Mutating a minibinder against an Hpt domain-containing protein

The target was an Hpt domain-containing protein from Maridesulfovibrio sp.

Target sequence: MPVFSRIKVTVEPEIYELVPVFMESLSSELAIMANCAEDRDYELMREMLHSSKGAALTFGFTVYAAELEVLHQHTLDRAEDEIRIVLIKLRKLLDNCVFIPAS

Starting minibinder sequence: MRSEVEVLKEFRSALIKLIESLADGLSPSALDQLRELVEDESLDKENLLRLFSIVFRLRKIYIEYIMGEISREEKEEKENEILEEYRELIRENR

The two are predicted to dock like this:
């Protein structure tokens, strides 16, 4: 049964089998970004943002990529509270998405 | 309607972007090899899709290095092993 809050992401059928590996990568990178926020390591934060955004766009996860761009802007501003808020949103997106291959 | 040629062009474009998103995490040698492979027009669809998998394996190696689980030397050795494995695979599919 689909949950009302689930986010459906359409992915190219040829790379659909890679979704589990892709999601594991995003989850690992998000964990690193959370550590960067705590440590104020904004240089590594930027590297992880760039990496995650490239992968997200490849798999059609455009809402995740858009939040990464918001995170990028807050990182430039060193807006610590806003950074934490976006990291929570990113985690919720990962936890509440389902990938569906395009017809 | 998308032709096989158009699909391959889209995969190469996506792969280029994916590779470049990881560029700071790769040794210069690994990055150069990936750039050459993605531009190799002789690769068929199956081998381009395998290259996606290779890039994700390299992303995992970079993450392990950042987490302190492996040294820079070990990271570069694993990069070379992964890329050599791929080159052997595509040679055997000739």
């Amino acid at each position: 049964m689909p949950v009302f809050s689930r986010i459906k992401v359409t992915v190219e059928p040829e790379i659909y089998e890679l979704v589990p590996v892709f999601m594991e990568s995003l989850s690992s990178e998000l964990a690193i970004m959370a550590n960067c926020a705590e440590d104020r390591d904004y240089e590594l934060m930027r590297e992880m943002l760039h990496s995650s955004k490239g992968a997200a766009l490849t798999f059609g996860f455009t809402v995740y990529a858009a939040e990464l761009e918001v995170l990028h802007q807050h990182t430039l501003d060193r807006a610590e509270d806003e950074i934490r808020i976006v990291l929570i949103k990113l985690r919720k997106l990962l936890d509440n998405c389902v990938f569906i291959p395009a017809s | 309607m998308r032709s096989e040629v158009e699909v391959l062009k889209e995969f190469r474009s996506a792969l280029i972007k994916l590779i470049e998103s990881l560029a700071d995490g790769l040794s210069p040698s690994a990055l150069d090899q990936l750039r050459e492979l993605v531009e190799d027009e002789s690769l068929d669809k199956e081998n381009l899709l395998r290259l996606f998998s290779i890039v994700f394996r390299l992303r995992k190696i970079y993450i392990e290095y950042i987490m302190g689980e492996i040294s820079r030397e070990e990271k570069e050795e694993k990069e070379n092993e992964i890329l050599e494995e791929y080159r052997e695979l595509i040679r055997e599919n000739r």

All structures and binding effects described here were predicted by computation, and none was measured in a laboratory.

The first step made Y62F in helix 3 of the starting binder, where the tyrosine hydrogen-bonded to target E47 and lay against target M48. The mutation was predicted to weaken binding greatly. Phenylalanine kept the M48 contact but lost the hydrogen bond, and a salt bridge from binder K45 to target E14 also disappeared. A wholly nonpolar ring was probably a poor neighbor for the E47 carboxylate. The starting design remained the template, meaning the best design so far, on which each new mutation was made.

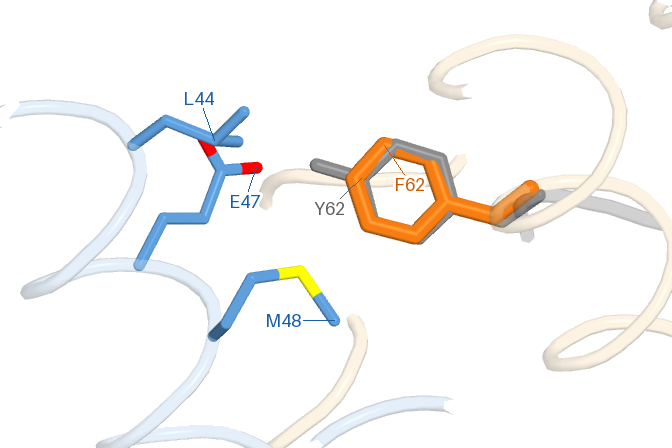
Y62F beside target L44, E47 and M48, with the old side chain in gray, the new one in orange and target residues in blue. Each close-up shows one of several predicted models, with close polar atoms joined by dashes; only those that persist from model to model count as bonds in the text.

R2K changed a binder loop arginine that formed a salt bridge with target E12. Predicted binding weakened, and the mutation was dropped. Lysine carried the same charge but only grazed E12, although the lost bridge may not have been the cause of the decline.

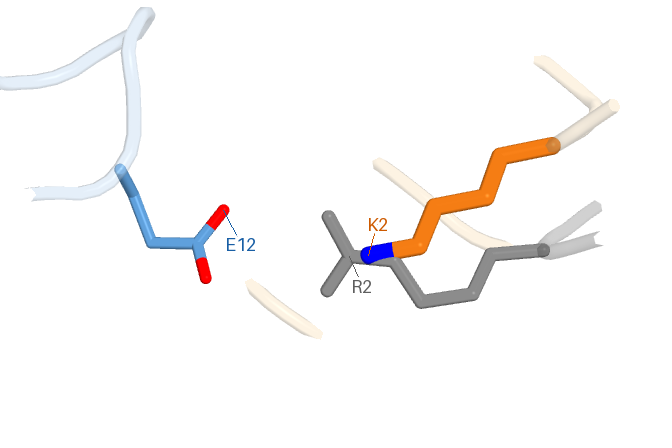
R2K near target E12.

Binder R59, in helix 3, formed a salt bridge with target E29 and hydrogen bonds with target S25 and S51, including the S51 backbone. R59N was predicted to weaken binding severely and was set aside. The binder could no longer be placed on the target with confidence, so no new contacts could be described. The short, neutral amide may have been unable to span the arginine's partners.

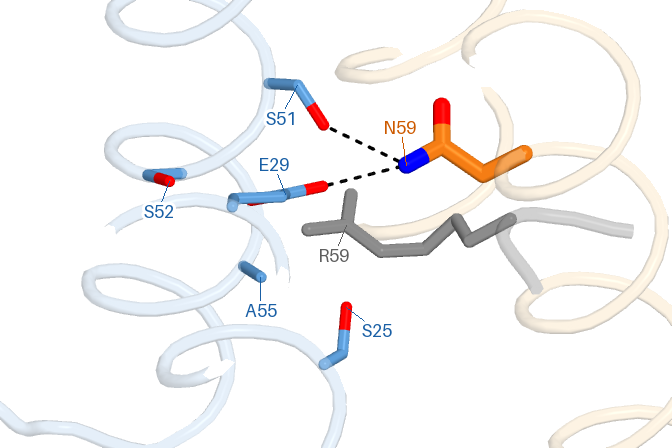
R59N with target S25, E29, S51, S52 and A55.

In helix 1, D24S replaced a binder aspartate that sat close to the like charge of target E47. This step was predicted to strengthen binding, and it gave the new template. Serine hydrogen-bonded to E47, while binder F11 gained contact with target I15, and binder L49 with target I15 and L18 in place of E14. Exchanging a repulsion for a hydrogen bond was the likely benefit.

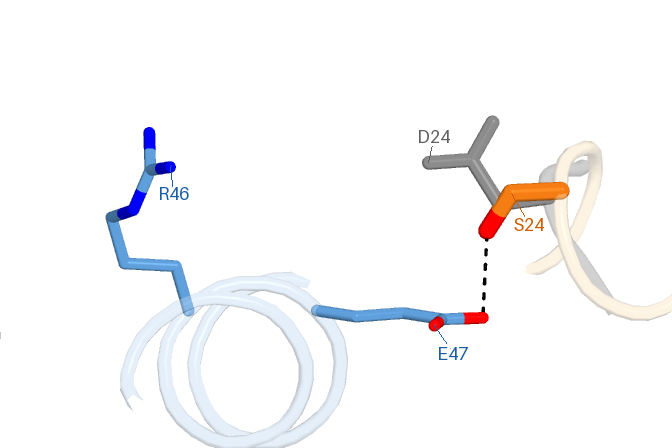
D24S beside target R46 and E47.

K60Q removed the charge from a helix 3 lysine that only brushed target E24. Binding was predicted to weaken, so the lysine stayed. Glutamine made no lasting target contact, and binder L49 lost its packing against target I15 and L18. Because charges attract without touching closely, the lysine may have contributed more than its slight contact suggested.

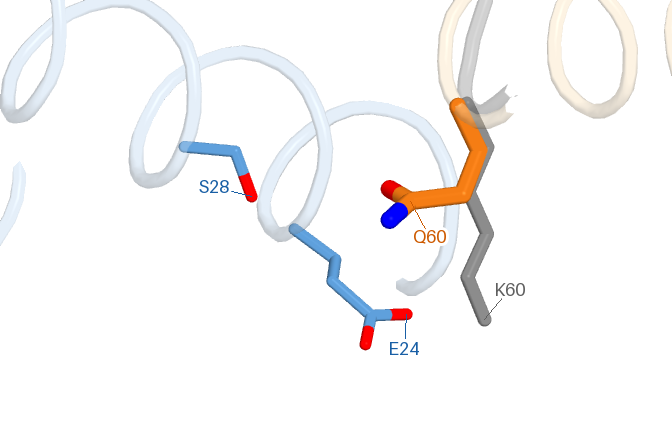
K60Q near target E24 and S28.

K60E reversed the charge of the same lysine near target E24. The prediction was for much weaker binding, and the template was unchanged. Glutamate found no steady partner, and binder Y62 lost its packing against target E47. The decline from positive to neutral to negative was consistent with an electrostatic effect of E24.

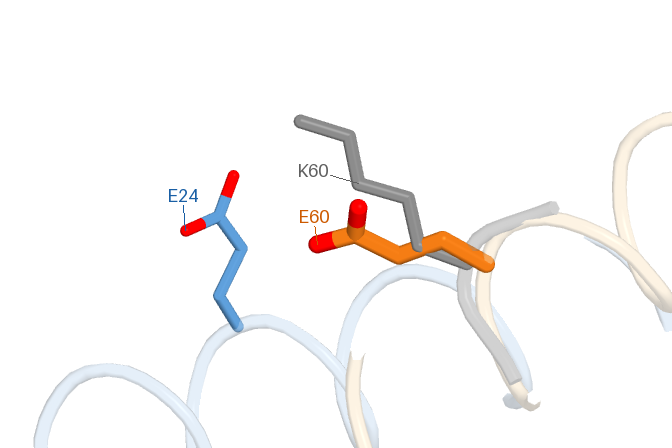
K60E near target E24.

R59L put a hydrophobic side chain in place of the binder arginine that linked target S25, E29 and S51. It was predicted to weaken binding greatly and was discarded. The binder adopted a different pose, with the leucine against target L18. Leucine could supply neither hydrogen bonds nor charge, which probably made it unsuitable for the original polar site.

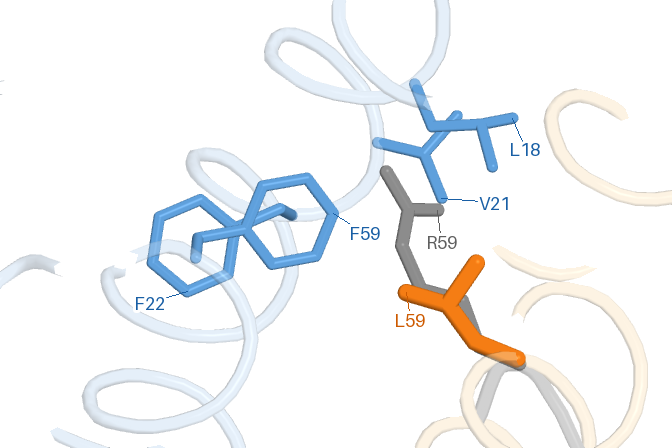
R59L with target L18, V21, F22 and F59, the old binder overlaid on the new pose.

S3T added a methyl group to a binder loop serine that had no persistent contact with the target. Predicted binding was essentially unchanged, and the template kept its serine. Threonine did not engage the target either, so the methyl presumably had little to act on.

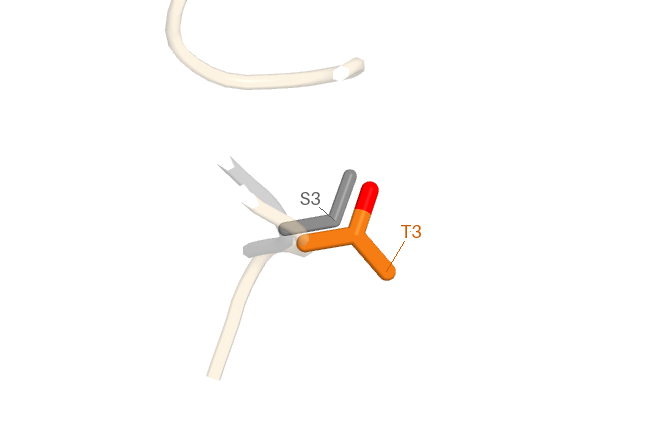
S3T, with no target residue close enough to be drawn.

Binder S21, in helix 1, lightly touched target H50, S51 and G54. With S21N, binding was predicted to weaken, and the mutation was not kept. Asparagine skimmed the same residues and target A55 without forming a hydrogen bond, while binder L49 lost contact with target L18. The larger side chain may have fitted less easily against the target helix.

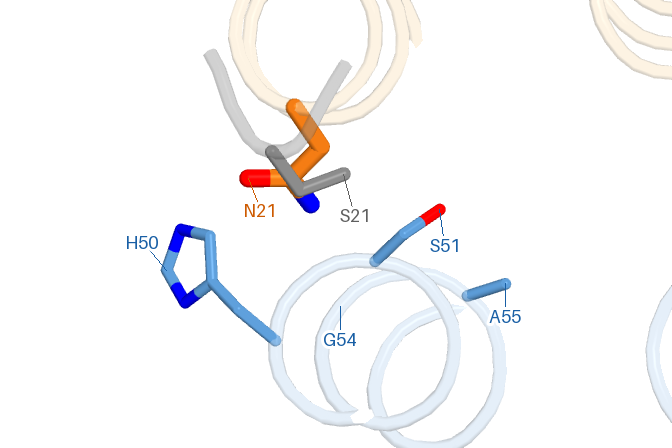
S21N facing target H50, S51, G54 and A55.

Y62N removed the binder tyrosine that hydrogen-bonded to target E47 and rested against both E47 and M48. The mutation was predicted to strengthen binding and joined D24S in the template. Asparagine touched those two residues only faintly. Binder I63 gained contact with target E29 and binder L49 with target E14, while the F11 and L49 contacts gained with D24S were lost. These shifts did not clearly explain the improvement, but comparison with Y62F, made on an earlier template, suggested that polarity mattered more here than an aromatic ring.

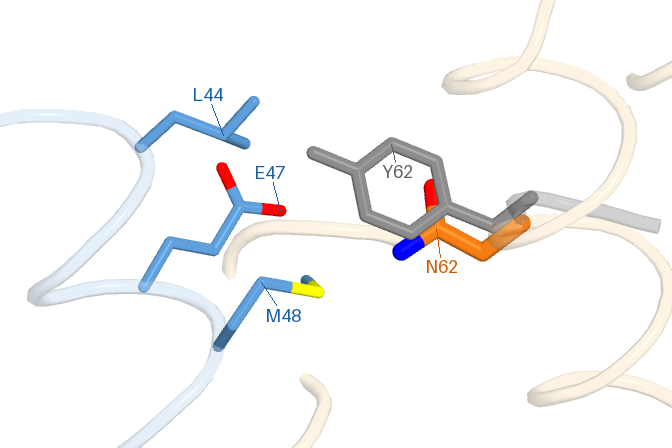
Y62N beside target L44, E47 and M48.

L18N altered a leucine in the binder's helix 1 that packed against target A55. A large loss of binding was predicted, and the leucine was retained. Asparagine merely grazed target T58. Binder L22 took up contact with A55, but binder K45 lost its salt bridge and binder I63 its packing against target S28 and E29. A polar amide was probably a poor match for the alanine's nonpolar surface.

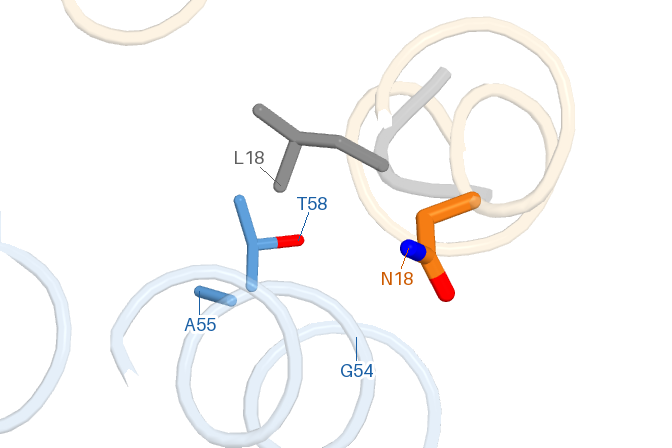
L18N facing target G54, A55 and T58.

L18Y placed an aromatic ring at the same binder position, opposite target A55. It too was predicted to weaken binding sharply and was dropped. No reliable bound arrangement emerged, so the cause was uncertain, though tyrosine may have been too bulky for the space that leucine filled.

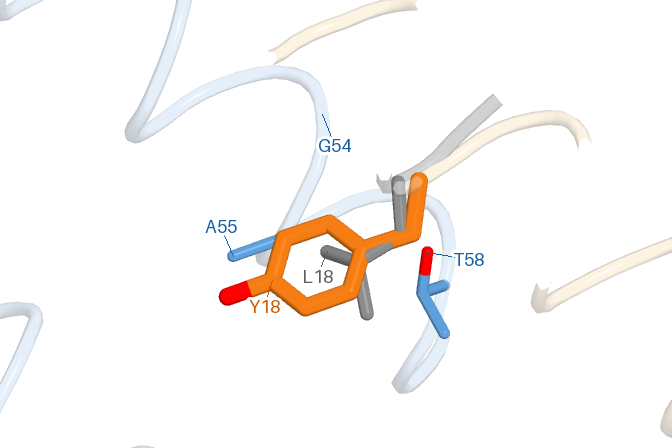
L18Y with target G54, A55 and T58.

K60E was then made on the template carrying Y62N, where the binder lysine still lay at the edge of contact with target E24. Once more it was predicted to weaken binding greatly and was rejected. Glutamate had no stable target contact and nothing else changed at the interface, which again pointed to charge repulsion.

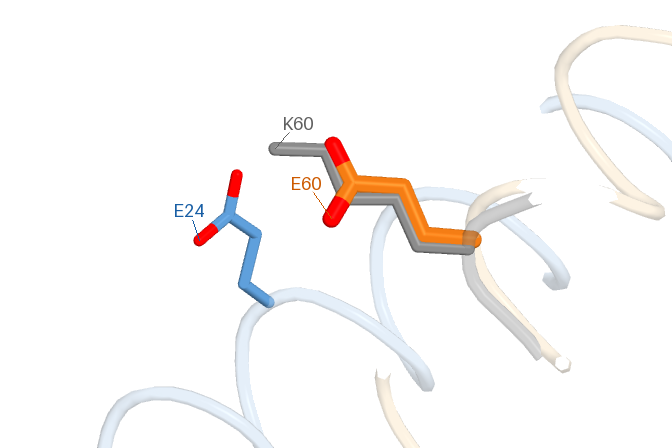
K60E in the Y62N-containing binder, near target E24.

I66S shortened a helix 3 isoleucine that sat against target I32, L44 and M48. Binding was predicted to stay about the same, and isoleucine remained in the template. Serine scarcely reached that hydrophobic patch, but binder N62 gained a hydrogen bond to target E47. Either the new bond offset the lost packing, or that packing had contributed little.

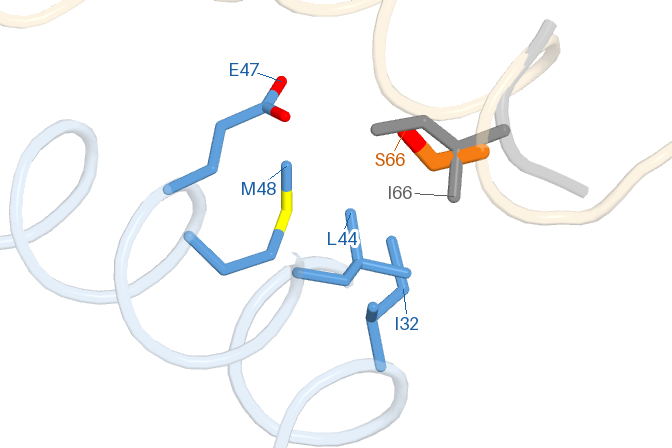
I66S with target I32, L44, E47 and M48.

R59D reversed the charge of the binder arginine bonded to target S25, E29 and S51. The step was predicted to weaken binding and was not carried forward. Aspartate kept a hydrogen bond to S25 but brought a like charge close to E29, the probable penalty. Binder K45 lost its salt bridge, while binder K60 formed one with target E24 that may have softened the loss.

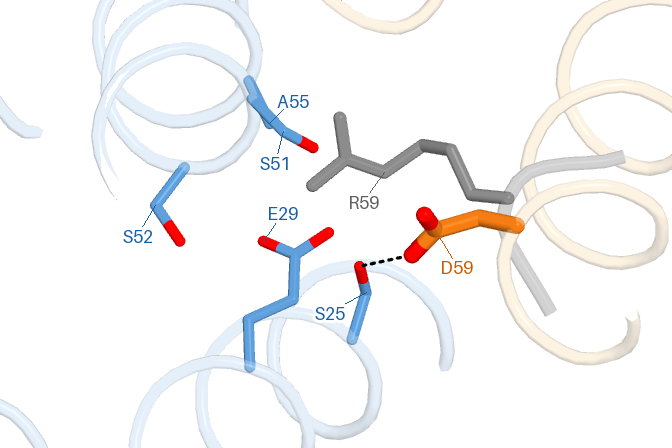
R59D among target S25, E29, S51, S52 and A55.

G25Q and R59K were made together. Binder G25, in helix 1, had hardly touched target E47, while binder R59 held its bonds to target S25, E29 and S51. The pair was predicted to strengthen binding, and both entered the template. Glutamine packed against target M48 and hydrogen-bonded to S51. Lysine kept the E29 salt bridge and a hydrogen bond to S51, but lost the bonds to S25 and the S51 backbone. Adding contacts while preserving the charge pair plausibly helped, though neither mutation could be credited alone.

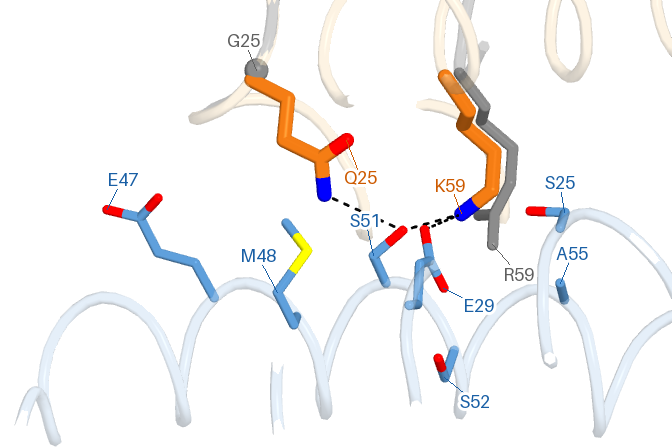
G25Q and R59K with target residues including S25, E29, E47, M48 and S51.

R2W exchanged the binder loop arginine, still paired with target E12, for tryptophan. No appreciable change in binding was predicted, and the arginine stayed. Tryptophan made no steady target contact. The salt bridge thus appeared dispensable in this template, leaving the earlier R2K result unexplained by the contacts.

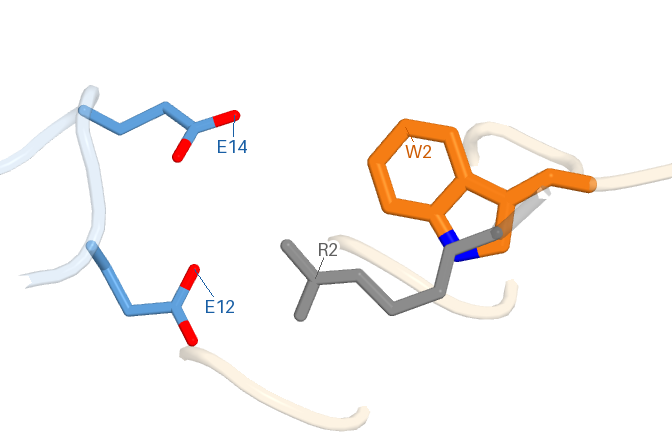
R2W near target E12 and E14.

S21L enlarged the binder serine that skimmed target H50, S51 and G54. Predicted binding weakened, and serine was kept. Leucine packed against G54, and binder R2 and V7 gained contacts with target E14, but binder F52 lost target I15 and binder I66 lost target I32. As with asparagine, extra bulk here seemed to disturb packing elsewhere.

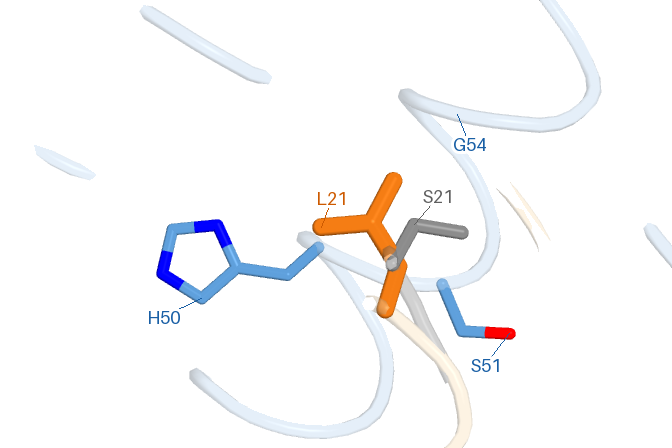
S21L facing target H50, S51 and G54.

L22I moved the branch point of a helix 1 side chain that made only glancing contact with target S51. It was predicted to strengthen binding and was adopted. Isoleucine settled against S51, although binder Q25 lost its contact with target M48. Branching nearer the backbone probably gave a closer fit with no added size.

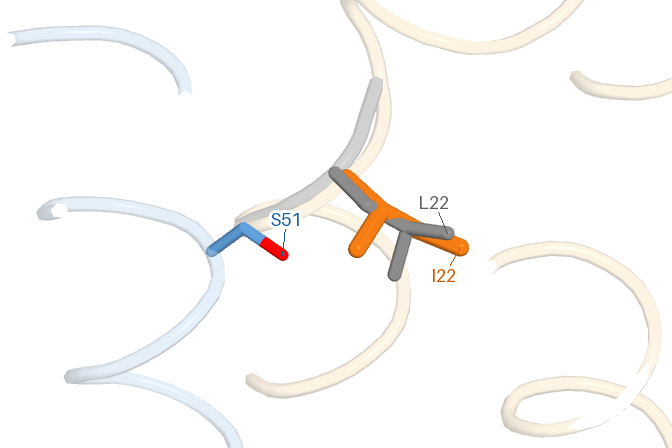
L22I beside target S51.

This design was the best overall. It carried L22I, D24S, G25Q, R59K and Y62N, had a confidently modelled interface, and was predicted to bind far more strongly than the starting design.

Final sequence: MRSEVEVLKEFRSALIKLIESIASQLSPSALDQLRELVEDESLDKENLLRLFSIVFRLKKINIEYIMGEISREEKEEKENEILEEYRELIRENR

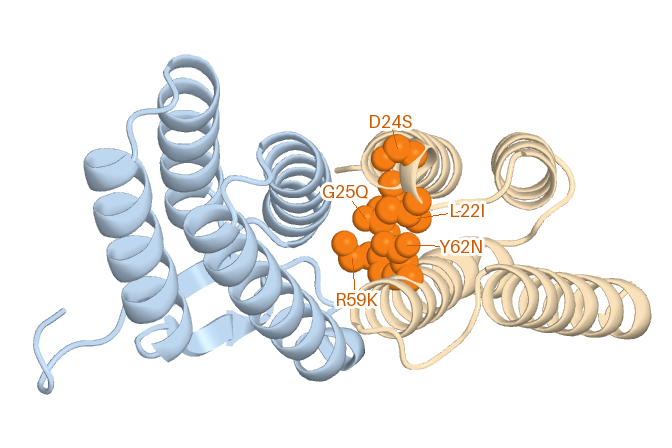
The whole final complex, with the target in pale blue, the binder in pale orange and side chains that differ from the start as orange spheres.

Taken together, the predictions favored a binder that met the target's glutamates with positive or neutral polar side chains. Binder position 59 called for a long, positive residue reaching target E29 and S51, and position 60 for lysine near target E24. Around target E47 and S51, the favored binder had serine at 24, asparagine at 62 and glutamine at 25, the last introduced only together with lysine at 59. Shape mattered along helix 1, with leucine at 18 against target A55, a small serine at 21, and isoleucine at 22 against target S51.

Binder F52 covered target I15 and T58, and binder F56 lay among target V21, F22, S25, A55 and F59, while binder F11, K45 and L49 gathered around target E14. These were never mutated, so their importance rested on modelled contacts alone. Binder positions 3 and 66 tolerated the mutations tried, and position 2 gave mixed results. The predictions disfavored acidic residues at binder positions 24, 59 and 60, neutral replacements at 59 or 60, phenylalanine at 62, a polar or bulky aromatic residue at 18, and added bulk at 21.